The target was an HTH arsR-type domain-containing protein from Psittacicella.

Target sequence: MDIAKFSEIASALANENRVKIMSFIAEHGEQCAQGLLEHFHFSQPTMSQHIRVLRQSQLLIMRKEGRWQFFAINTALLNEFNAFIKTRMIDPISLEDLNPAFVNRLKFDYQKKSK

Starting nanobody (VHH), with both chains numbered sequentially: QVQLVESGGGLVQAGDSLRLSCAASGRTFSNHGMGWFRQALGKEREFVAVINARGRRTYYTDSVKGRFTISRDNAKNTVYLQMNSLKPEDTAVYYCARQVFSPKYGYDREKYYMYWGQGTQVTVSS

This is the structural model for those sequences.
């Protein structure tokens, strides 16, 4: 996952209602737009727009079955998104990034100059 | 295409127990709720129980609460109906069905189910 894709996913999730839609589908299984509308207090055009944004980012995958269009969580993509945060934003802060040899070298060089 | 096959029906005496099974085909079993309905001779098919996709929420018609338990095993694509303390009024053909989606209301309505099994006969003698 590159930074551009990460930003696209973050933008799609930067809406309270879209996070609620994702959480609902995760808890209740794949849903059609009608099923989602029964649980949310907004119009059909508004729901269609939220679904479109989530599909464009690939957070939702559409599957046709008869006359129904079902939307399911793209769990592989969410796992990649979570891993990006971990590897790029969390792991570099760990105490292991403060290499003791590097820190000790800084102390040695500082002491050498004060003489 | 989803296929549902019920099994486990039979003839029993009042007070006995039976366990019905419903094997589902397809890869989307774990993403849909599953229900049991029943139809007695000369009557309309009626809702018995439903379990959500994750297996965490169940609902029952009043006449079976405390006696029947719906459960599912998503690894085996199977839903079960454990029927205890059976009564002659429980005599019916039992059908399993797959929910279309999770309705807020009316989970007991047939229009929210899109695939149906062939049924299995349960007969409870007094």
């Amino acid at each position: 996952m590159d930074i551009a894709k990460f930003s696209e996913i973050a933008s799609a999730l930067a809406n309270e209602n879209r996070v609620k839609i994702m959480s609902f589908i995760a808890e209740h299984g794949e849903q059609c737009a009608q099923g989602l509308l029964e649980h949310f207090h907004f119009s059909q055009p508004t729901m269609s727009q939220h679904i479109r944004v989530l599909r464009q980012s690939q957070l939702l995958i559409m599957r046709k079955e008869g006359r129904w269009q079902f939307f399911a969580i793209n769990t592989a993509l969410l796992n990649e998104f979570n891993a990006f945060i971990k590897t790029r934003m969390i792991d570099p802060i760990s105490l292991e990034d403060l290499n003791p040899a590097f820190v000790n070298r800084l102390k040695f060089d500082y002491q050498k100059k004060s003489k | 295409q989803v296929q549902l096959v019920e099994s486990g029906g039979g003839l029993v005496q009042a007070g006995d127990s039976l366990r019905l099974s419903c094997a589902a085909s397809g890869r989307t079993f774990s993403n849909h709720g599953m229900g049991w309905f029943r139809q007695a001779l000369g009557k309309e098919r009626e809702f018995v129980a439903v379990i959500n996709a994750r297996g965490r929420r169940t609902y029952y018609t009043d006449s079976v609460k405390g006696r029947f338990t719906i459960s599912r095993d998503n690894a085996k694509n199977t839903v079960y109906l454990q029927m205890n303390s059976l009564k002659p009024e429980d005599t019916a053909v039992y059908y399993c069905a797959r929910q279309v989606f999770s309705p807020k209301y009316g989970y007991d309505r047939e229009k929210y189910y899109m695939y149906w099994g062939q049924g299995t006969q349960v007969t409870v003698s007094s």

All structures and effects described here were computed, and none was measured by experiment.

The first round made P103Y in the binder's CDR3, and the modelled complex appeared far less stable than with the starting design. The proline had only grazed target E38 and H39, and the tyrosine variant could not be placed on the target with confidence. Such light contact hardly explained so large a loss. Proline restricts the backbone, so it may have been holding the loop in shape.

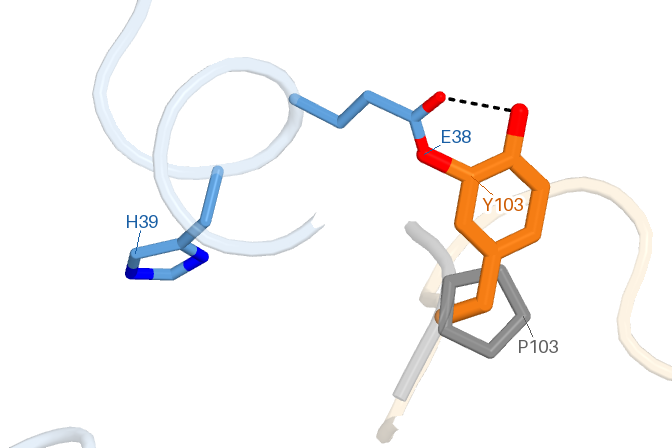
Binder mutation P103Y beside target E38 and H39, with the old side chain in gray, the new one in orange and target residues in blue. Dashes in these pictures mark polar contacts in a single prediction; the description keeps to bonds found in a majority of the models.

For the binder carrying R54P in CDR2, predicted association was disfavored relative to the running best, still the starting design. The arginine had formed a hydrogen bond to the backbone of target A26, in a helix. The variant gave no reliable pose, but proline cannot donate that bond and may also have distorted the loop.

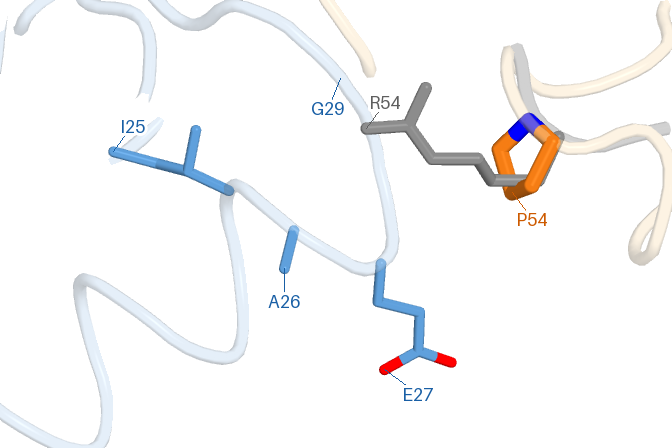
Binder mutation R54P, with target I25, A26, E27 and G29.

Bearing A53W/F101I, in CDR2 and CDR3, the binder was predicted to bind much less strongly. Its A53 had just brushed target H28 and G29, whereas its F101 had packed against target C32, Q34, G35, E38 and W68. The new contacts were uncertain. Tryptophan may have crowded the first site, or isoleucine may have covered the second poorly, and this round could not separate the two.

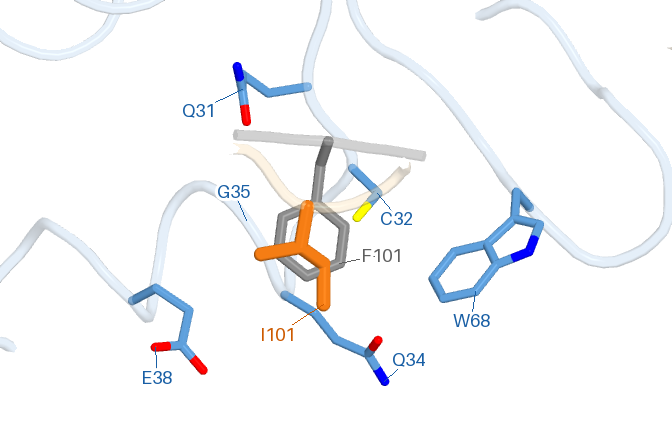
Binder mutation F101I, with target Q31, C32, Q34, G35, E38 and W68.

With T28N in the binder's CDR1, the modelled complex appeared about as stable as the running best, and the mutation was not kept. Threonine and asparagine both rested against target R63, on a strand. One small polar side chain apparently served as well as the other.

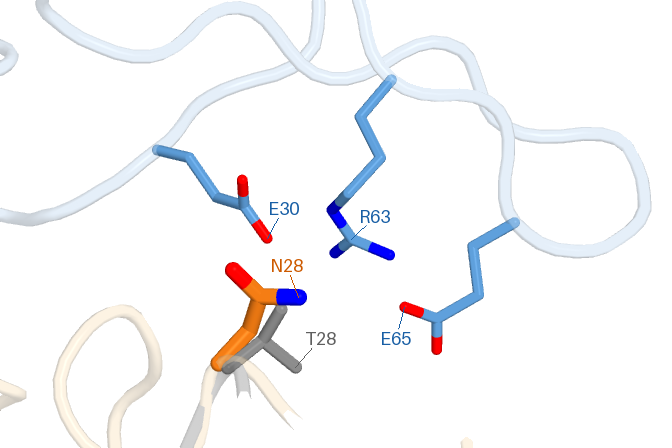
Binder mutation T28N, with target E30, R63 and E65.

For the binder carrying F101A alone, computed association was strongly disfavored. Alanine removed the ring that had lain between target W68, on a strand, and Q34, G35 and E38, in a helix, and no dependable binding geometry emerged. This single mutation showed that the position mattered in its own right, probably because a methyl group could not cover the surface that phenylalanine had buried.

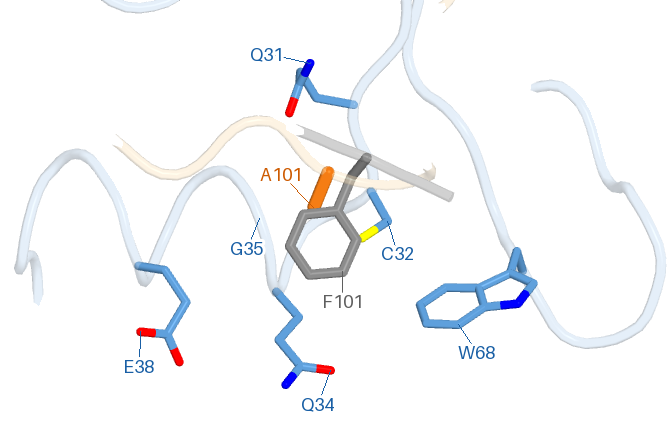
Binder mutation F101A, with target Q31, C32, Q34, G35, E38 and W68.

Bearing R56H/Y112F, the binder was expected to bind less strongly than the running best. Its R56, in CDR2, had formed a salt bridge with target E27, while its Y112, in CDR3, had scarcely reached target E38. Histidine is shorter than arginine and mostly uncharged, and phenylalanine lacks the tyrosine hydroxyl. With the variant's pose unresolved, either change or both could have caused the loss.

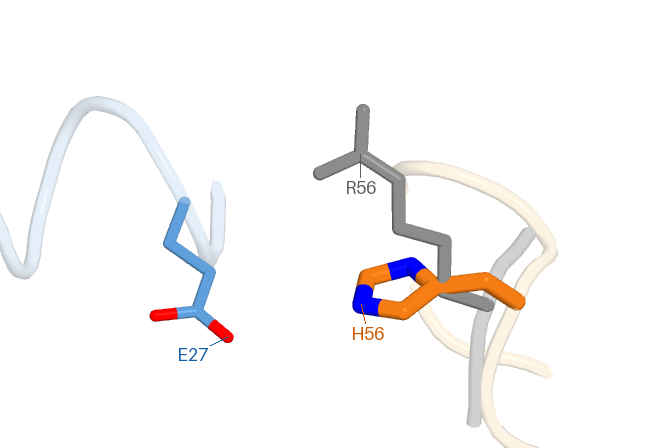
Binder mutation R56H, with target E27.

With A53Q in the binder, the predicted complex appeared less stable than the running best. Alanine had made only glancing contact with target H28 and G29, where a helix gives way to a loop, and the glutamine variant had no clear placement. Limited room at this position would fit both this result and the earlier round that included tryptophan.

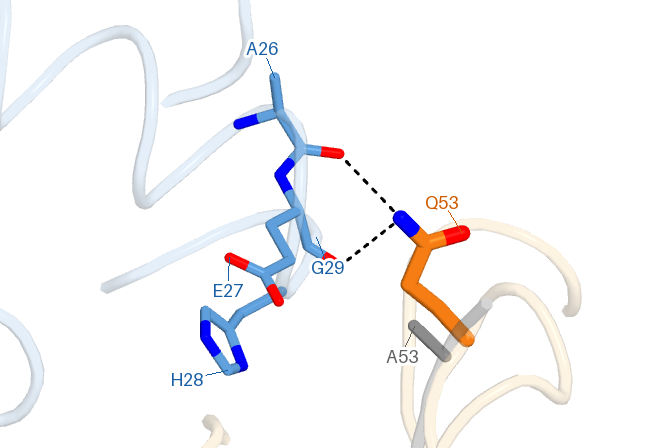
Binder mutation A53Q, with target A26, E27, H28 and G29.

For the binder carrying N31K/F101L, modelled association was heavily disfavored, leaving the starting design as the running best. Binder N31, in CDR1, had packed against target E30 and shared a backbone-to-backbone hydrogen bond with it. Lysine could in principle keep that bond, but there was no trustworthy pose to check. Leucine kept binder position 101 hydrophobic while removing the flat ring beside target G35 and W68. The result was consistent with a need for that ring, although the lysine may have contributed.

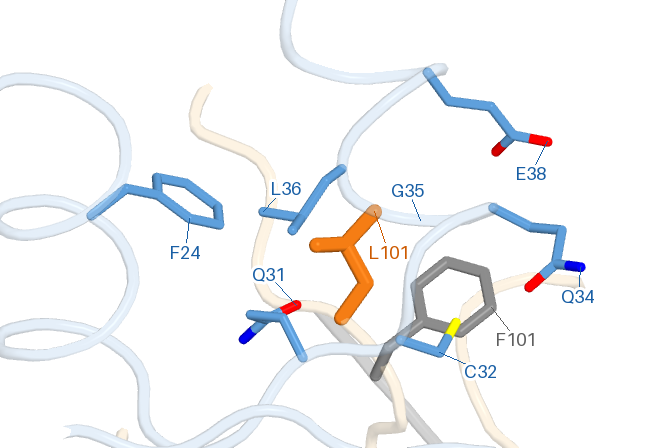
Binder mutation F101L, with target F24, Q31, C32, Q34, G35, L36 and E38.

Bearing S102Y in CDR3, the binder was predicted to bind more strongly, and it became the running best. The serine had used its backbone to hydrogen-bond with target Q31 and H39. Tyrosine kept those bonds and added packing against target F24, H28 and H39, all helical residues with aromatic rings. The gain probably came from covering a surface that serine was too small to reach, without giving up the backbone interactions.

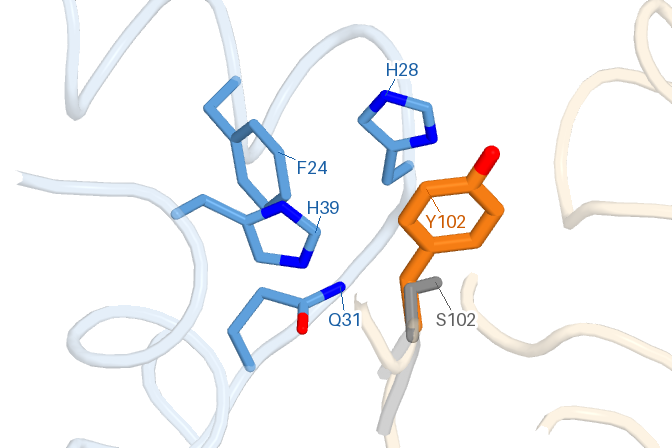
Binder mutation S102Y, with target F24, H28, Q31 and H39.

With G55R added to the S102Y binder, the computed complex appeared less stable, and the mutation was dropped. Neither glycine nor arginine made lasting contact with the target from this CDR2 position, but binder H32 lost its packing against target E30. The effect therefore seemed indirect. Glycine allows backbone angles that are costly for other residues, so replacing it may have shifted the loops.

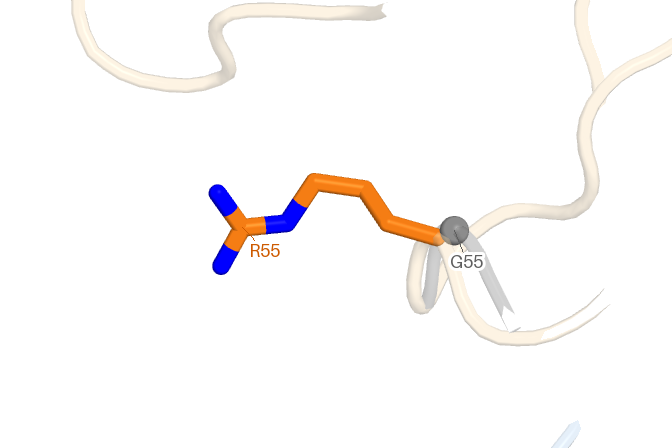
Binder mutation G55R, with no target residue near enough to be drawn.

For the binder carrying V100I in CDR3, predicted association was favored over the running best, and the mutation was carried forward with S102Y. Isoleucine lay against the same target strand residues as valine, W68 and F70, while binder M114 lost its packing against target E65. No new partner accounted for the gain. The extra carbon plausibly fitted the two aromatic side chains more snugly while preserving valine's branched shape.

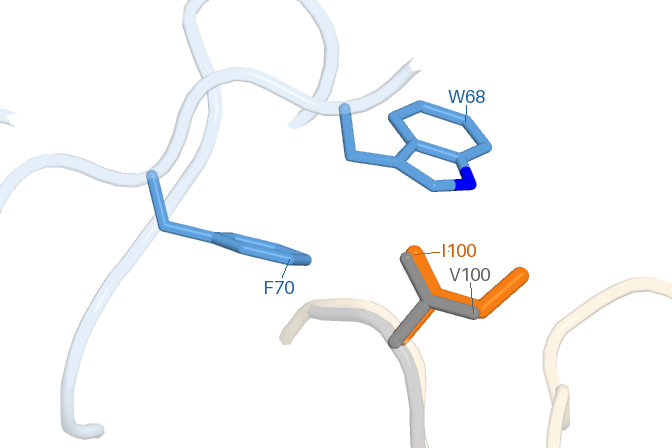
Binder mutation V100I, with target W68 and F70.

Bearing Y112R, the S102Y/V100I binder was predicted to bind far less strongly. The tyrosine had made only marginal contact with target E38, and although arginine might seem a good partner for a glutamate, the variant did not settle into a convincing pose. Target contacts did not explain the size of the loss. The ring may instead have supported CDR3 from within the binder.

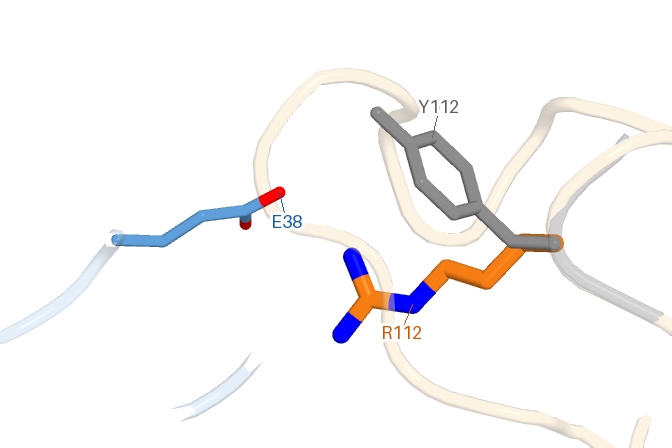
Binder mutation Y112R laid onto the earlier design's pose, with target E38.

With R56N in the binder, the modelled complex appeared less stable than the running best. The salt bridge to target E27 gave way to a hydrogen bond and packing with the same residue. Binder N31 gained a hydrogen bond to target E30, and binder N52 and R54 gained bonds to the backbone of target E27. However, R54 lost its bond to the backbone of target A26, and binder F101 lost its packing on target Q34. The added hydrogen bonds apparently did not make up for the lost charge pairing and the shifts elsewhere.

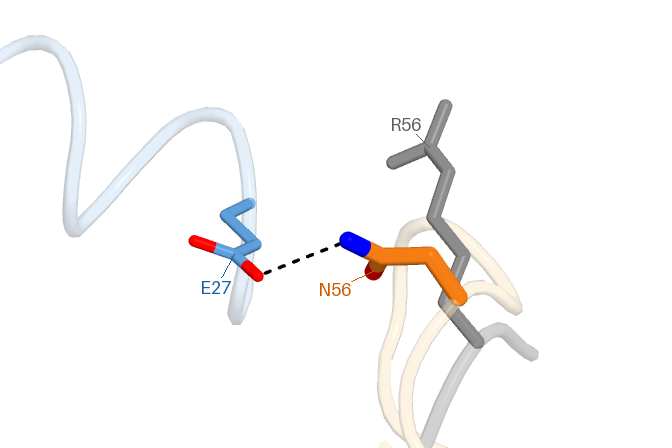
Binder mutation R56N, with target E27.

For the binder carrying N52E in CDR2, computed association was roughly on par with the running best, which remained S102Y/V100I. Asparagine had lightly touched target E27 and H28. Glutamate formed a hydrogen bond to H28, but target E27 lost both its packing with binder R54 and its salt bridge with binder R56, perhaps through repulsion between the acids. Gain and loss may have cancelled, which also suggested that the salt bridge was not indispensable.

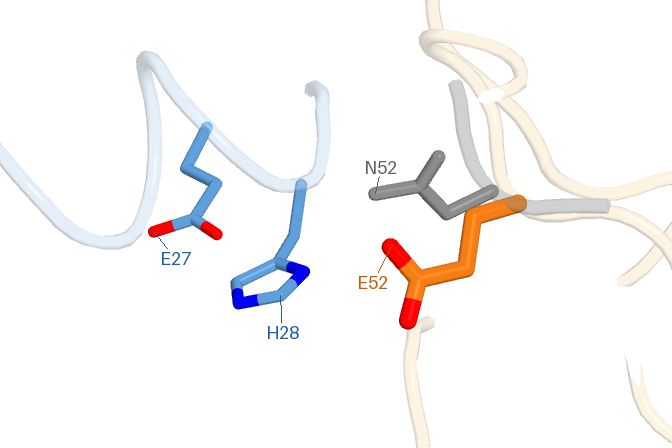
Binder mutation N52E, with target E27 and H28.

Bearing Y112N, the binder was expected to bind much less strongly than the running best. What became of the faint contact with target E38 was unclear, since the variant could not be positioned reliably. A small neutral residue had now fared poorly here, like the long charged one, whereas the earlier pair containing phenylalanine had cost less against its own parent. That pattern suggested a structural role for the aromatic ring.

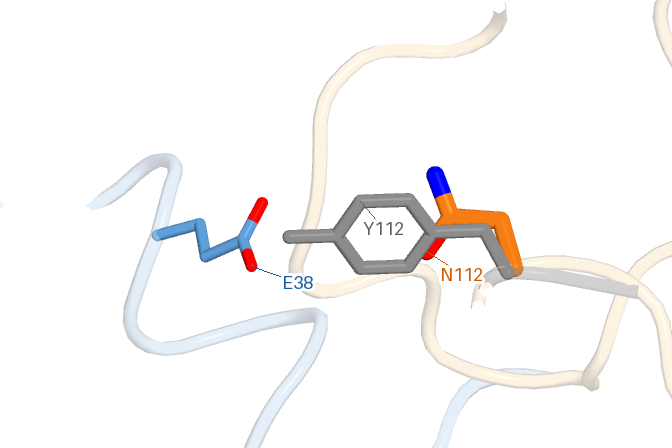
Binder mutation Y112N laid onto the earlier design's pose, with target E38.

With R57L/F101Y in the binder, the predicted complex appeared more stable than the running best, and both mutations were kept. In CDR2, arginine had skimmed target E27 and H28, and leucine skimmed only H28. In CDR3, tyrosine retained the packing against target C32, G35, E38 and W68, gave up that against Q34, and added a hydrogen bond to E38. A hydroxyl donating to the carboxylate from an already packed ring was a plausible source of the gain, but neither mutation was tested alone.

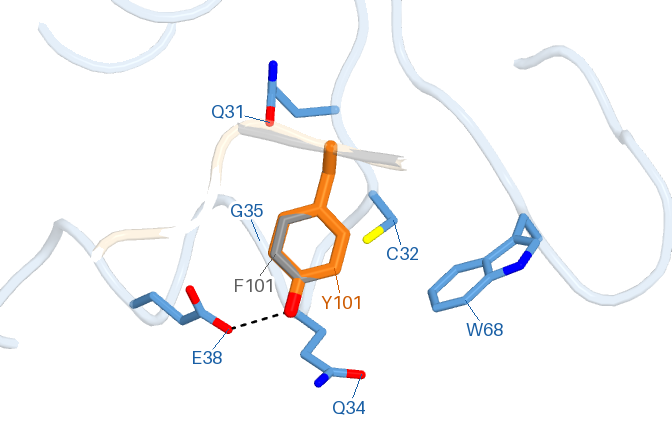
Binder mutation F101Y, with target Q31, C32, Q34, G35, E38 and W68.

The best design overall carried R57L/V100I/F101Y/S102Y. It was predicted to bind far better than the starting design, and its interface was modelled with confidence.

Final sequence: QVQLVESGGGLVQAGDSLRLSCAASGRTFSNHGMGWFRQALGKEREFVAVINARGRLTYYTDSVKGRFTISRDNAKNTVYLQMNSLKPEDTAVYYCARQIYYPKYGYDREKYYMYWGQGTQVTVSS

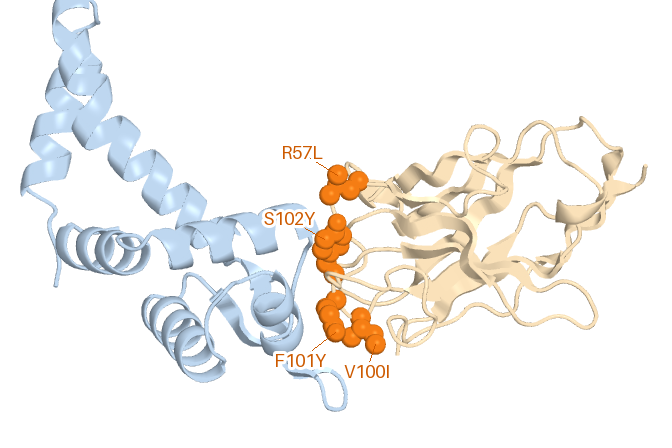
The whole final complex, with the target in pale blue, the binder in pale orange and the side chains that differ from the start as orange spheres.

The predictions favored an interface built around binder positions 100 to 102. Position 100 did best with a branched hydrophobic side chain, isoleucine over valine, against target W68 and F70. Position 101 favored an aromatic ring against target C32, G35, E38 and W68, with tyrosine also offering a hydrogen bond to E38. Position 102 favored tyrosine against target F24, H28 and H39, with its backbone still bonded to target Q31 and H39.

Around this core, the models favored keeping binder R54 bonded to the backbone of target A26 and binder R56 opposite target E27. Binder N31 and H32 held target E30, binder R98 and Y115 engaged target E65, binder K104 lay against target E38 and H39, and binder M114 against target W68, although no round isolated the value of these contacts.

The predictions argued against removing the ring at binder position 101, enlarging binder A53 or putting proline at binder position 54. They also favored retaining the binder's G55, P103 and Y112. These had little or no contact with the target, yet every replacement tried scored as a predicted loss, so lying at the edge of the interface did not make a residue free to change.